Engineer: The target is a sugar-non-specific nuclease inhibitor NuiA-like protein from Polyangiaceae: MLGQKLEPLMQSIEEAAAGLLFPSESDFPIEAYRFGPEEPSPEVLVHARGLPLDTPVEQTTVASFFEGVVEGDDDTAGRFRALVDLLERELSDLRVYRVGKVDIEAFVLGRHPSGVWLGVTTKLVET

The starting antibody Fv, numbered sequentially along each chain, is: VH: EVQLVQSGAEVKKPGESLKISCKGSGYDFTYLEIGWVRQMPGKGLEWMGLIYPAYGHTEYSPSFQGQVTISADKSITTAYLQWSSLKASDTAMYYCARQDKEAATAYGSWGQGTLVTVSS VL: DIVMTQTPLSSPVTLGQPASISCRSSQSLQGVNGYNYLSWLQQRPGQPPRLLIYEASNRYSGVPDRFSGSGAGTDFTLKISRVEAEDVGVYYCMQDGFTTNTFGGGTKVEIK

Structure prediction before any mutation:
Amino acid sequence: MLGQKLEPLMQSIEEAAAGLLFPSESDFPIEAYRFGPEEPSPEVLVHARGLPLDTPVEQTTVASFFEGVVEGDDDTAGRFRALVDLLERELSDLRVYRVGKVDIEAFVLGRHPSGVWLGVTTKLVET
Amino acid sequence: EVQLVQSGAEVKKPGESLKISCKGSGYDFTYLEIGWVRQMPGKGLEWMGLIYPAYGHTEYSPSFQGQVTISADKSITTAYLQWSSLKASDTAMYYCARQDKEAATAYGSWGQGTLVTVSS
Amino acid sequence: DIVMTQTPLSSPVTLGQPASISCRSSQSLQGVNGYNYLSWLQQRPGQPPRLLIYEASNRYSGVPDRFSGSGAGTDFTLKISRVEAEDVGVYYCMQDGFTTNTFGGGTKVEIK
């Protein structure tokens, strides 16, 4: 529901993501994540993570990032669709950042009505 | 700078209706929470409810659910608190307050208050 | 609804001395990422409330550094390191991250 308070939304995201593993060469949990009041960007994310300034950051779309996990009629795909639907329904200006190479931190972030950026984070391994 | 300007003091009789206003400024009015707070004479602050004007979403304290209506007109950047039938126990100061971007979920901006007096 | 309990109800303080106000919630105010949804407000006599502290410990712009907030979970404290005459008023804690908001009962700070 649009206009949900920040922490109830965070709890809904945590519940929607609970037990989900995002598949890559190593599977990692998807966790609810509050970024903060500053608008995310490659530079802000690298700084916030304490990473070298030349750390690669790839921006992609929510649709592209979740494409491989939202298809099918199994329970896991249904849960990924529910998570994506929740994020798209409750947040504006959704963005996906993939930070690093091989060991990648992924951030799916959108703007809550309070002005705070939040969503989910996970890790990927891609060699 | 966001300022909240409330409508003037009201003197009413029991059974009358009333709608008081809280006018904000700036583009953030429609997206940020606006809350209404009651303070009865000599008493503490009581949270009554909220609205997100851009979405029309409201939440009410259980103590005020069904007792008042919170609404907004985003075209004139104004939130409202209204009663269909006032009681003497509605005599109080009423504040509006708004979230701001620095303070995340806290009310960083407050109106000056609207005194409502309900007496025979 | 989350109940917020403040102590003391009244805190008479000598000018220049510290004051400490406690706030306890009936449920943890700590969110998923560890943020505490607790704010402190000041209401001077005859004035609207104003924000002092947000998210338990962050001082709002324009608030003097003699005000500090601390605590987490269910127990929170507002401290005034050296009370000045202008600090007379009622102080409220408020929980503000959940579906509804709730004020504490207030603590009156006065000069003795």

Analyst: All the structures and binding outcomes here come from computer predictions, with nothing measured at the bench.

Engineer: Light Asp96 hydrogen-bonds through its backbone to target Lys5. What does light Asp96Leu do?

Analyst: It ranks worse, so the start remains our reference, the best design so far. The variant has no reliable pose, which leaves the reason unclear.

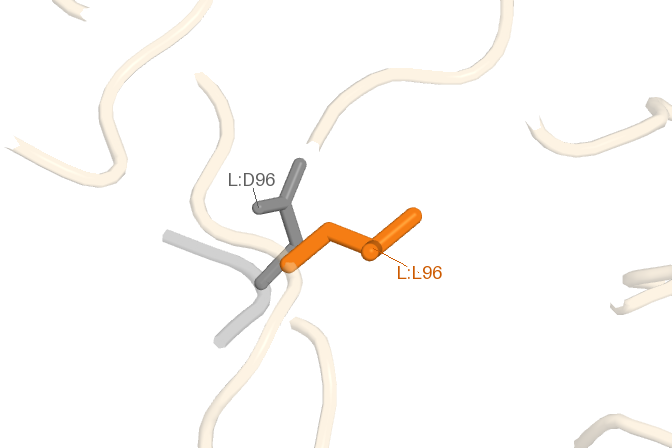
Light Asp96Leu, with the old side chain gray and the new one orange; target residues, blue in other close-ups, are too distant to appear. Each close-up shows one of several predicted models, with close polar atoms joined by dashes; the text counts only contacts that most of the models share.

Engineer: Heavy Leu32 rests against target Ser114. How does heavy Leu32Ser fare?

Analyst: It is a far better predicted binder and becomes the reference. The serine forms a backbone-to-backbone hydrogen bond with target Pro113. Heavy Tyr31 now meets target Arg111 and Pro113, and heavy Tyr52 reaches target His112. Heavy Glu33 loses its salt bridge to target Lys5, and heavy Tyr55 leaves target Gly3. The smaller side chain probably lets the loop settle closer.

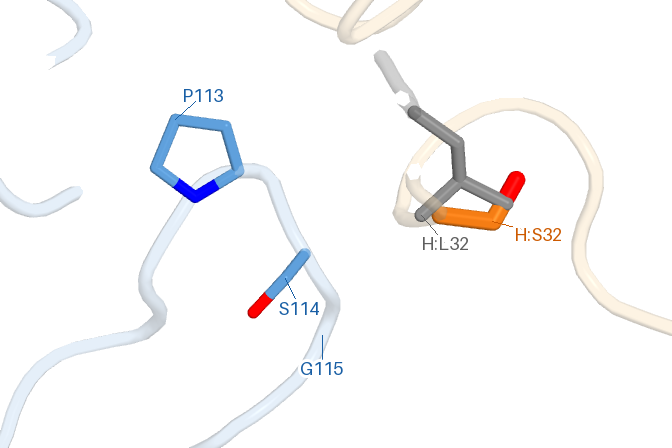
Heavy Leu32Ser beside target Pro113, Ser114 and Gly115.

Engineer: With that serine bonded to target Pro113, what about heavy Ser32Met?

Analyst: That is expected to hurt badly. Methionine only grazes target Pro113 and Ser114, and the backbone bond disappears, along with the packing of heavy Tyr31. The salt bridge from heavy Glu33 returns but does not compensate. Bulk here seems to hold the loop away.

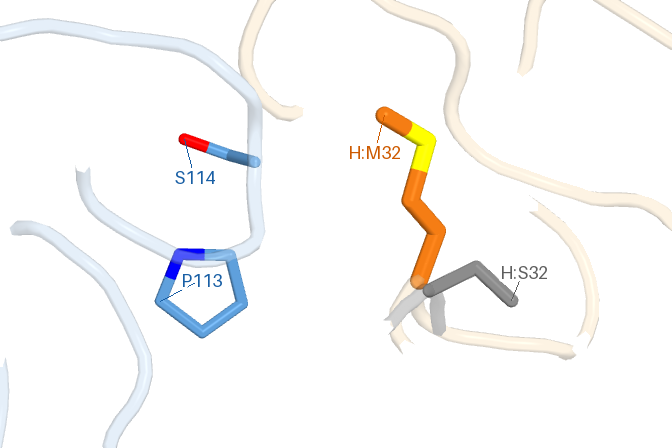
Heavy Ser32Met near target Pro113 and Ser114, with the old binder laid onto the new pose.

Engineer: Heavy His57 lies against target Gly3 and hydrogen-bonds to its backbone. Light Val32 touches target Met10, Gln11 and Glu14, and its backbone bonds to target Glu7. What happens with heavy His57Tyr plus light Val32Ile?

Analyst: The pair ranks far worse. No dependable pose emerges. Both side chains grow, so crowding is possible, but neither change can be singled out.

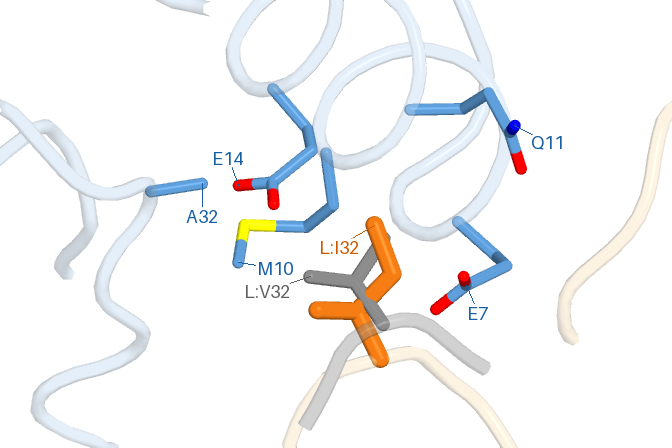
Light Val32Ile among target Glu7, Met10, Gln11, Glu14 and Ala32.

Engineer: Light Tyr37 contacts target Leu6 and hydrogen-bonds to target Glu7. Light Phe98 also leans on that glutamate, with a backbone bond to target Lys5. How about light Tyr37His with light Phe98Tyr?

Analyst: This is expected to be a much weaker binder. Its placement is too uncertain to give contacts. Both changes may disturb the fit around target Glu7, even though both keep an aromatic ring.

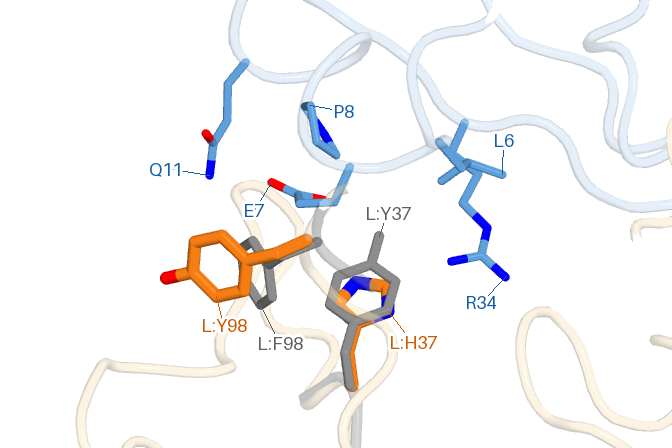
Light Tyr37His and Phe98Tyr near target Leu6, Glu7 and Arg34, with the variant laid onto the earlier pose.

Engineer: Heavy Tyr31 hydrogen-bonds to target Ser92 and covers target Arg111 and Pro113, next to the backbone bond from heavy Ser32. What do heavy Tyr31His and Ser32Val do together?

Analyst: They give a much poorer predicted binder. Both new residues merely brush the target. Heavy Tyr52 also loses target His112 and Ser114, and heavy His57 loses its bond to target Gly3. That fits a need for a small residue at heavy position 32, though losing the tyrosine could matter as much.

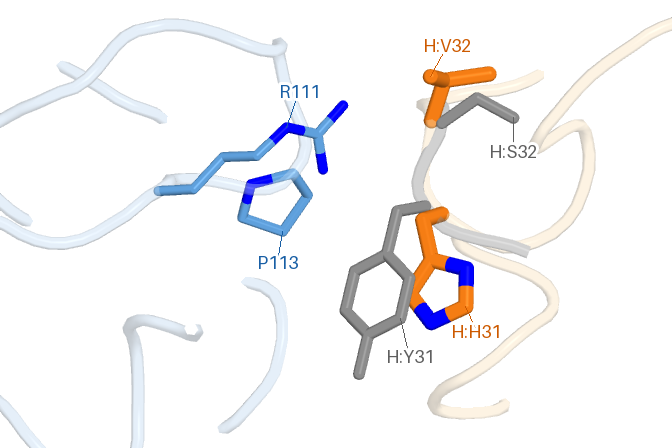
Heavy Tyr31His and Ser32Val by target Arg111 and Pro113, with the old binder laid onto the new pose.

Engineer: In this reference, light Asp96 makes only faint contact with target Lys5. And light Asp96Phe?

Analyst: It is inferior by the score. The ring finds no lasting partner, and light Phe98 loses its backbone bond to target Lys5, although heavy Glu33 regains its salt bridge. Since leucine also ranks worse, hydrophobic side chains may be ill-suited to this spot near a positive charge.

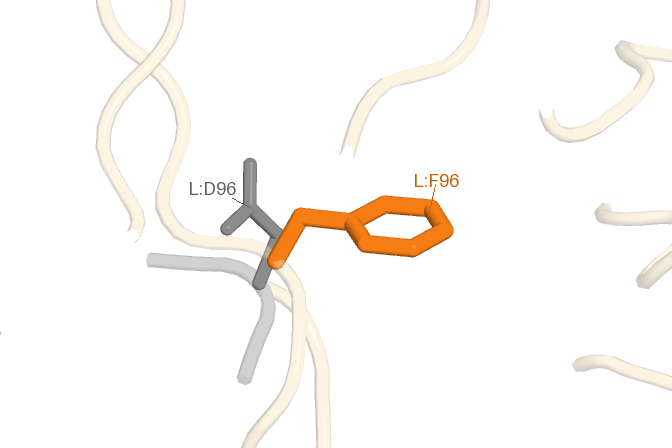
Light Asp96Phe, with no target residue near enough to draw.

Engineer: Light Asn101 hydrogen-bonds to target Lys5. What comes of light Asn101Asp?

Analyst: It ranks about the same, so the reference keeps asparagine. The hydrogen bond becomes a salt bridge, while heavy Tyr55 loses contact with target Leu2. The added attraction may be offset by the cost of stripping water from a charged group.

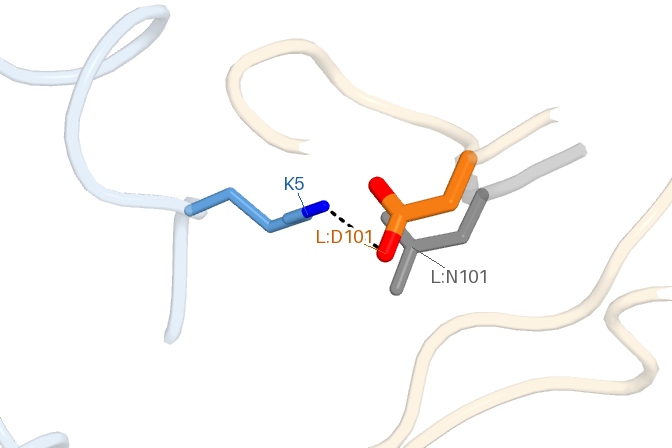
Light Asn101Asp next to target Lys5.

Engineer: Heavy His57 bonds to the backbone of target Gly3, and light Gly31 just skims target Glu7. How do heavy His57Met and light Gly31Asn fare?

Analyst: Together they are expected to hurt a great deal. There is no trustworthy pose to inspect. Methionine cannot reproduce histidine's side-chain hydrogen bond, which is a plausible cause, but the glycine replacement may contribute too.

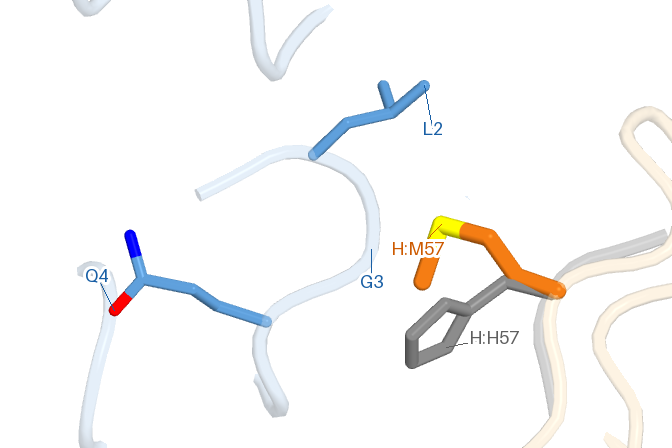
Heavy His57Met near target Leu2, Gly3 and Gln4, with the variant laid onto the earlier pose.

Engineer: Heavy Asp28 forms a salt bridge with target Arg111, while light Asp96 grazes target Lys5. What about heavy Asp28Tyr with light Asp96Lys?

Analyst: That variant is far inferior by the score. It cannot be placed with confidence. It removes two negative charges near positive target residues and adds a positive one, so an electrostatic penalty is a reasonable guess.

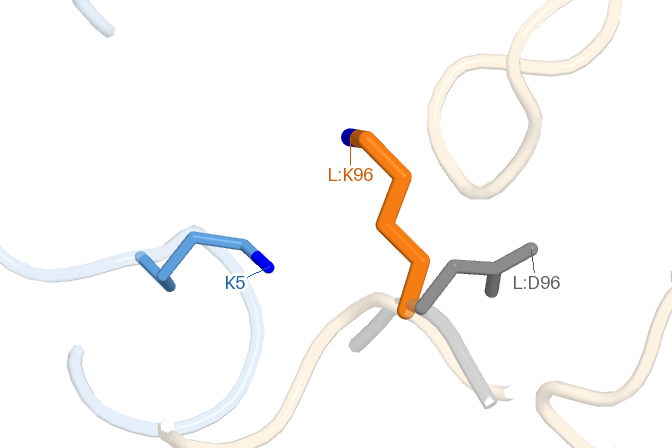
Light Asp96Lys and target Lys5, with the variant laid onto the earlier pose.

Engineer: Heavy Tyr55 sits against target Leu2 and Pro113, and heavy Gln99 hardly reaches target Ser114. What is the result of heavy Tyr55Asn plus Gln99Ile?

Analyst: It ranks better, and both changes enter the reference. Asparagine keeps only the contact with target Pro113, isoleucine remains marginal at target Ser114, and light Tyr37 gains a hydrogen bond to target Arg34. These contacts do not clearly explain the gain or show which change supplies it.

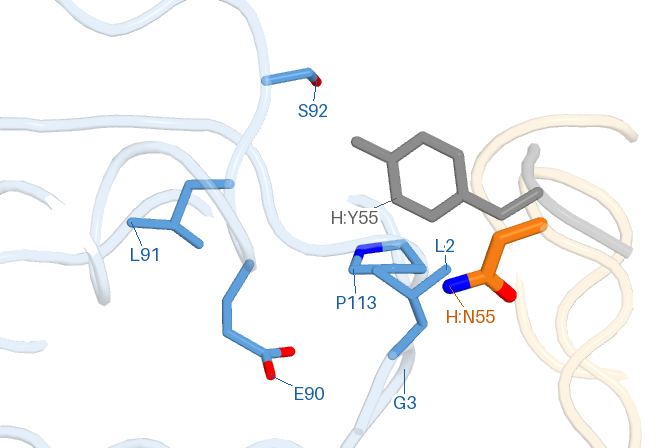
Heavy Tyr55Asn with nearby target residues including Leu2, Gly3, Ser92 and Pro113.

Engineer: Light Tyr37 now hydrogen-bonds to target Glu7 and Arg34, and lies against the glutamate. What does light Tyr37Gly do?

Analyst: A far weaker binder is expected. Glycine holds no consistent contact, and the antibody adopts a different pose. The tyrosine's ring and hydroxyl probably help fix the light chain's position on the target.

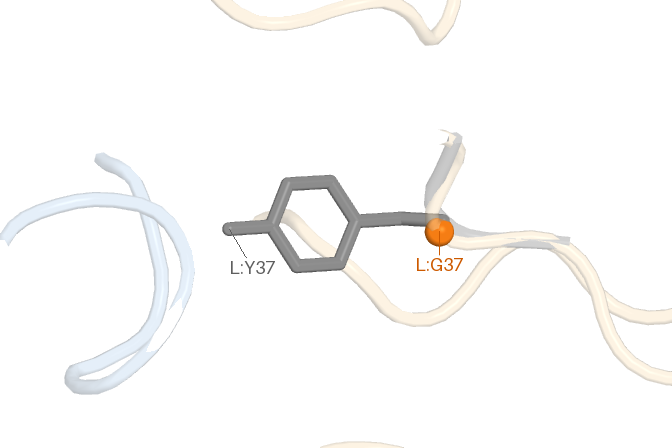
Light Tyr37Gly, with the old binder laid onto the new pose and no target residue close enough to show.

Engineer: Heavy Glu33 scarcely contacts target Lys5. Light Asn33 hydrogen-bonds to the backbone of target Ala32 and Arg34 and touches target Tyr33. How about heavy Glu33Gly with light Asn33Leu?

Analyst: This is a better predicted binder, so both changes carry forward. The glycine has no stable contact, while leucine nestles against target Met10, Ala32, Tyr33 and Arg34. Heavy Lys101 gains a bond to the backbone of target Pro37 and contact with target Gly115, and heavy Glu102 meets that proline too. Light Tyr37 loses its bond to target Arg34. Nonpolar packing between the target's helix and strand may outweigh the lost hydrogen bonds, or glycine may give the heavy CDR3 loop room to shift.

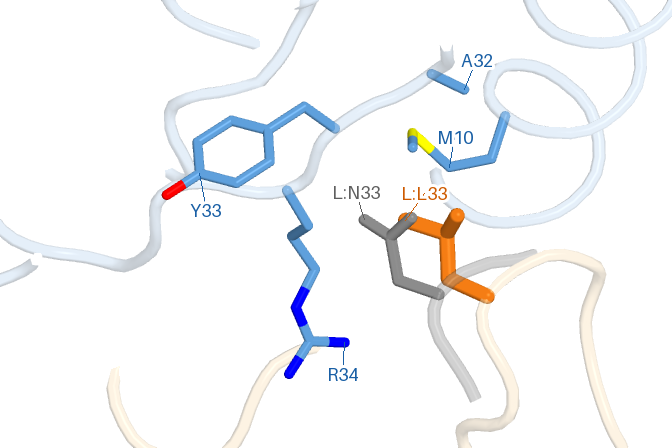
Light Asn33Leu against target Met10, Ala32, Tyr33 and Arg34.

Engineer: Light Leu33 occupies that patch, and the backbone of light Asp96 again bonds to target Lys5. What happens with light Leu33Met and Asp96Trp?

Analyst: They rank far worse. No credible pose results. Tryptophan is a suspect, given the other hydrophobic replacements of this aspartate, but methionine is never tested alone here.

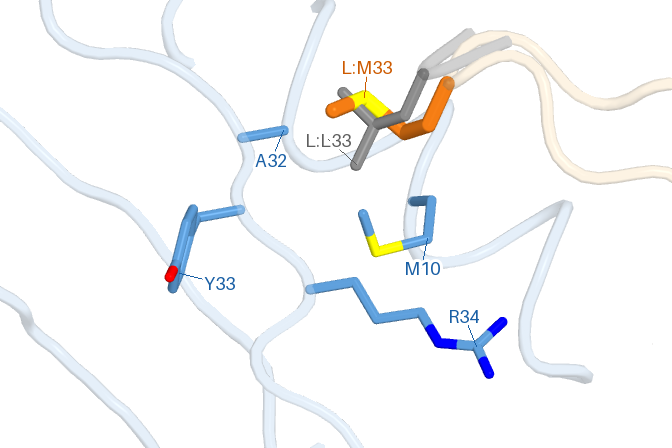
Light Leu33Met beside target Met10, Ala32, Tyr33 and Arg34.

Engineer: Heavy Glu102 leans on target Pro37. And heavy Glu102Gly?

Analyst: Predicted binding is essentially unchanged, and the reference stays. Glycine makes only glancing contact with the proline, suggesting that the glutamate side chain adds little overall.

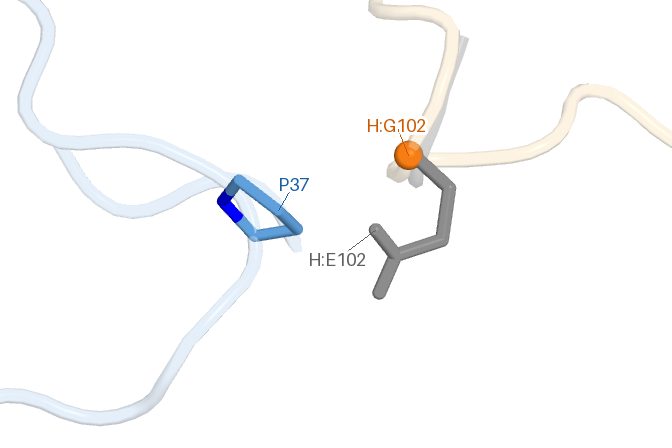
Heavy Glu102Gly near target Pro37.

Engineer: Light Phe98 still rests on target Glu7 and bonds through its backbone to target Lys5. How does light Phe98Lys compare?

Analyst: It is about level by the score, and is not kept. Lysine retains the backbone bond but not the packing, and light Asp96 and Gly97 lose their backbone bonds to the target. A positive charge near target Glu7 might compensate, though no salt bridge appears.

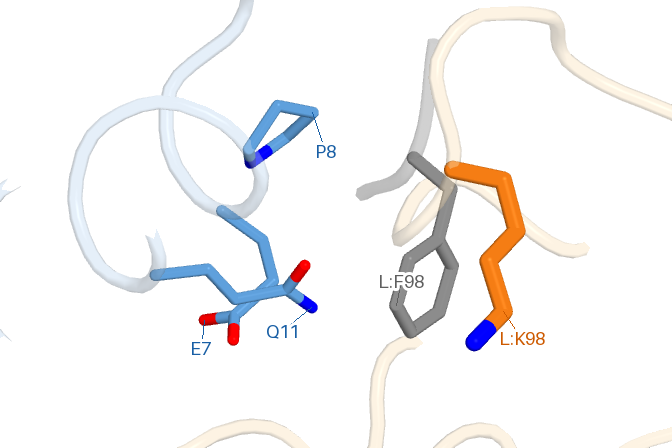
Light Phe98Lys by target Glu7, Pro8 and Gln11.

Engineer: Light Gly31 lightly touches target Glu7, and light Gly97 shares a backbone-to-backbone hydrogen bond with it. What about light Gly31Ala plus Gly97Asp?

Analyst: The combination is expected to hurt. Alanine does pack against target Glu7, but aspartate brings a like charge close to it. Light Tyr37 trades its bond to that glutamate for one to target Arg34, and light Asp96 loses its bond to target Lys5. Repulsion is the likely cause, although the two changes are not separated.

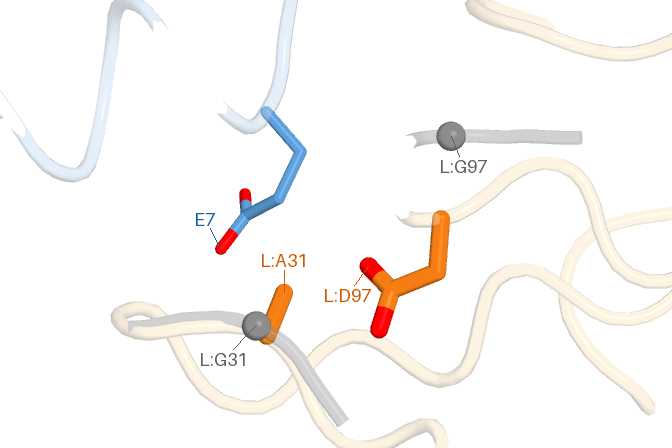
Light Gly31Ala and Gly97Asp around target Glu7.

Engineer: Which design is best overall?

Analyst: The one carrying heavy Leu32Ser, Glu33Gly, Tyr55Asn and Gln99Ile with light Asn33Leu. It ranks far better than the start, and its interface is confidently predicted. Its sequence is: VH: EVQLVQSGAEVKKPGESLKISCKGSGYDFTYSGIGWVRQMPGKGLEWMGLIYPANGHTEYSPSFQGQVTISADKSITTAYLQWSSLKASDTAMYYCARIDKEAATAYGSWGQGTLVTVSS VL: DIVMTQTPLSSPVTLGQPASISCRSSQSLQGVLGYNYLSWLQQRPGQPPRLLIYEASNRYSGVPDRFSGSGAGTDFTLKISRVEAEDVGVYYCMQDGFTTNTFGGGTKVEIK

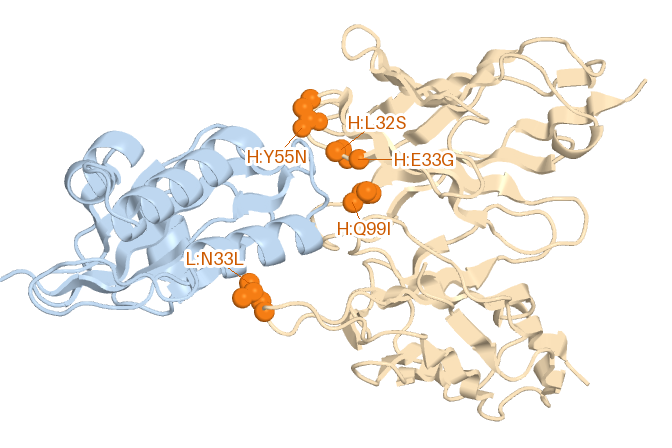
The final complex, with the target pale blue, the binder pale orange and side chains that differ from the start as orange spheres.

Engineer: What does this target want from a binder?

Analyst: The predictions favor a close approach to the target's Pro113 loop. That calls for a small residue at heavy position 32, where serine far outranks leucine and methionine, with heavy Tyr31 and Tyr52 packing alongside. At target Glu7 they favor tyrosine at light position 37, with glycine at light position 97 pairing backbone to backbone.

Near target Lys5, they prefer aspartate at light position 96 and accept either asparagine or aspartate at light position 101. Paired changes give less certain support to a hydrogen-bonding histidine at heavy position 57 and to leucine at light position 33, between target Met10 and Tyr33.

Heavy position 102 tolerates glycine, and light position 98 tolerates lysine. The predictions argue against bulk at heavy position 32, hydrophobic residues at light position 96, removing light Tyr37 and, probably, placing negative charge beside target Glu7. They also give no sign that an extra salt bridge to target Lys5 is enough to improve a design.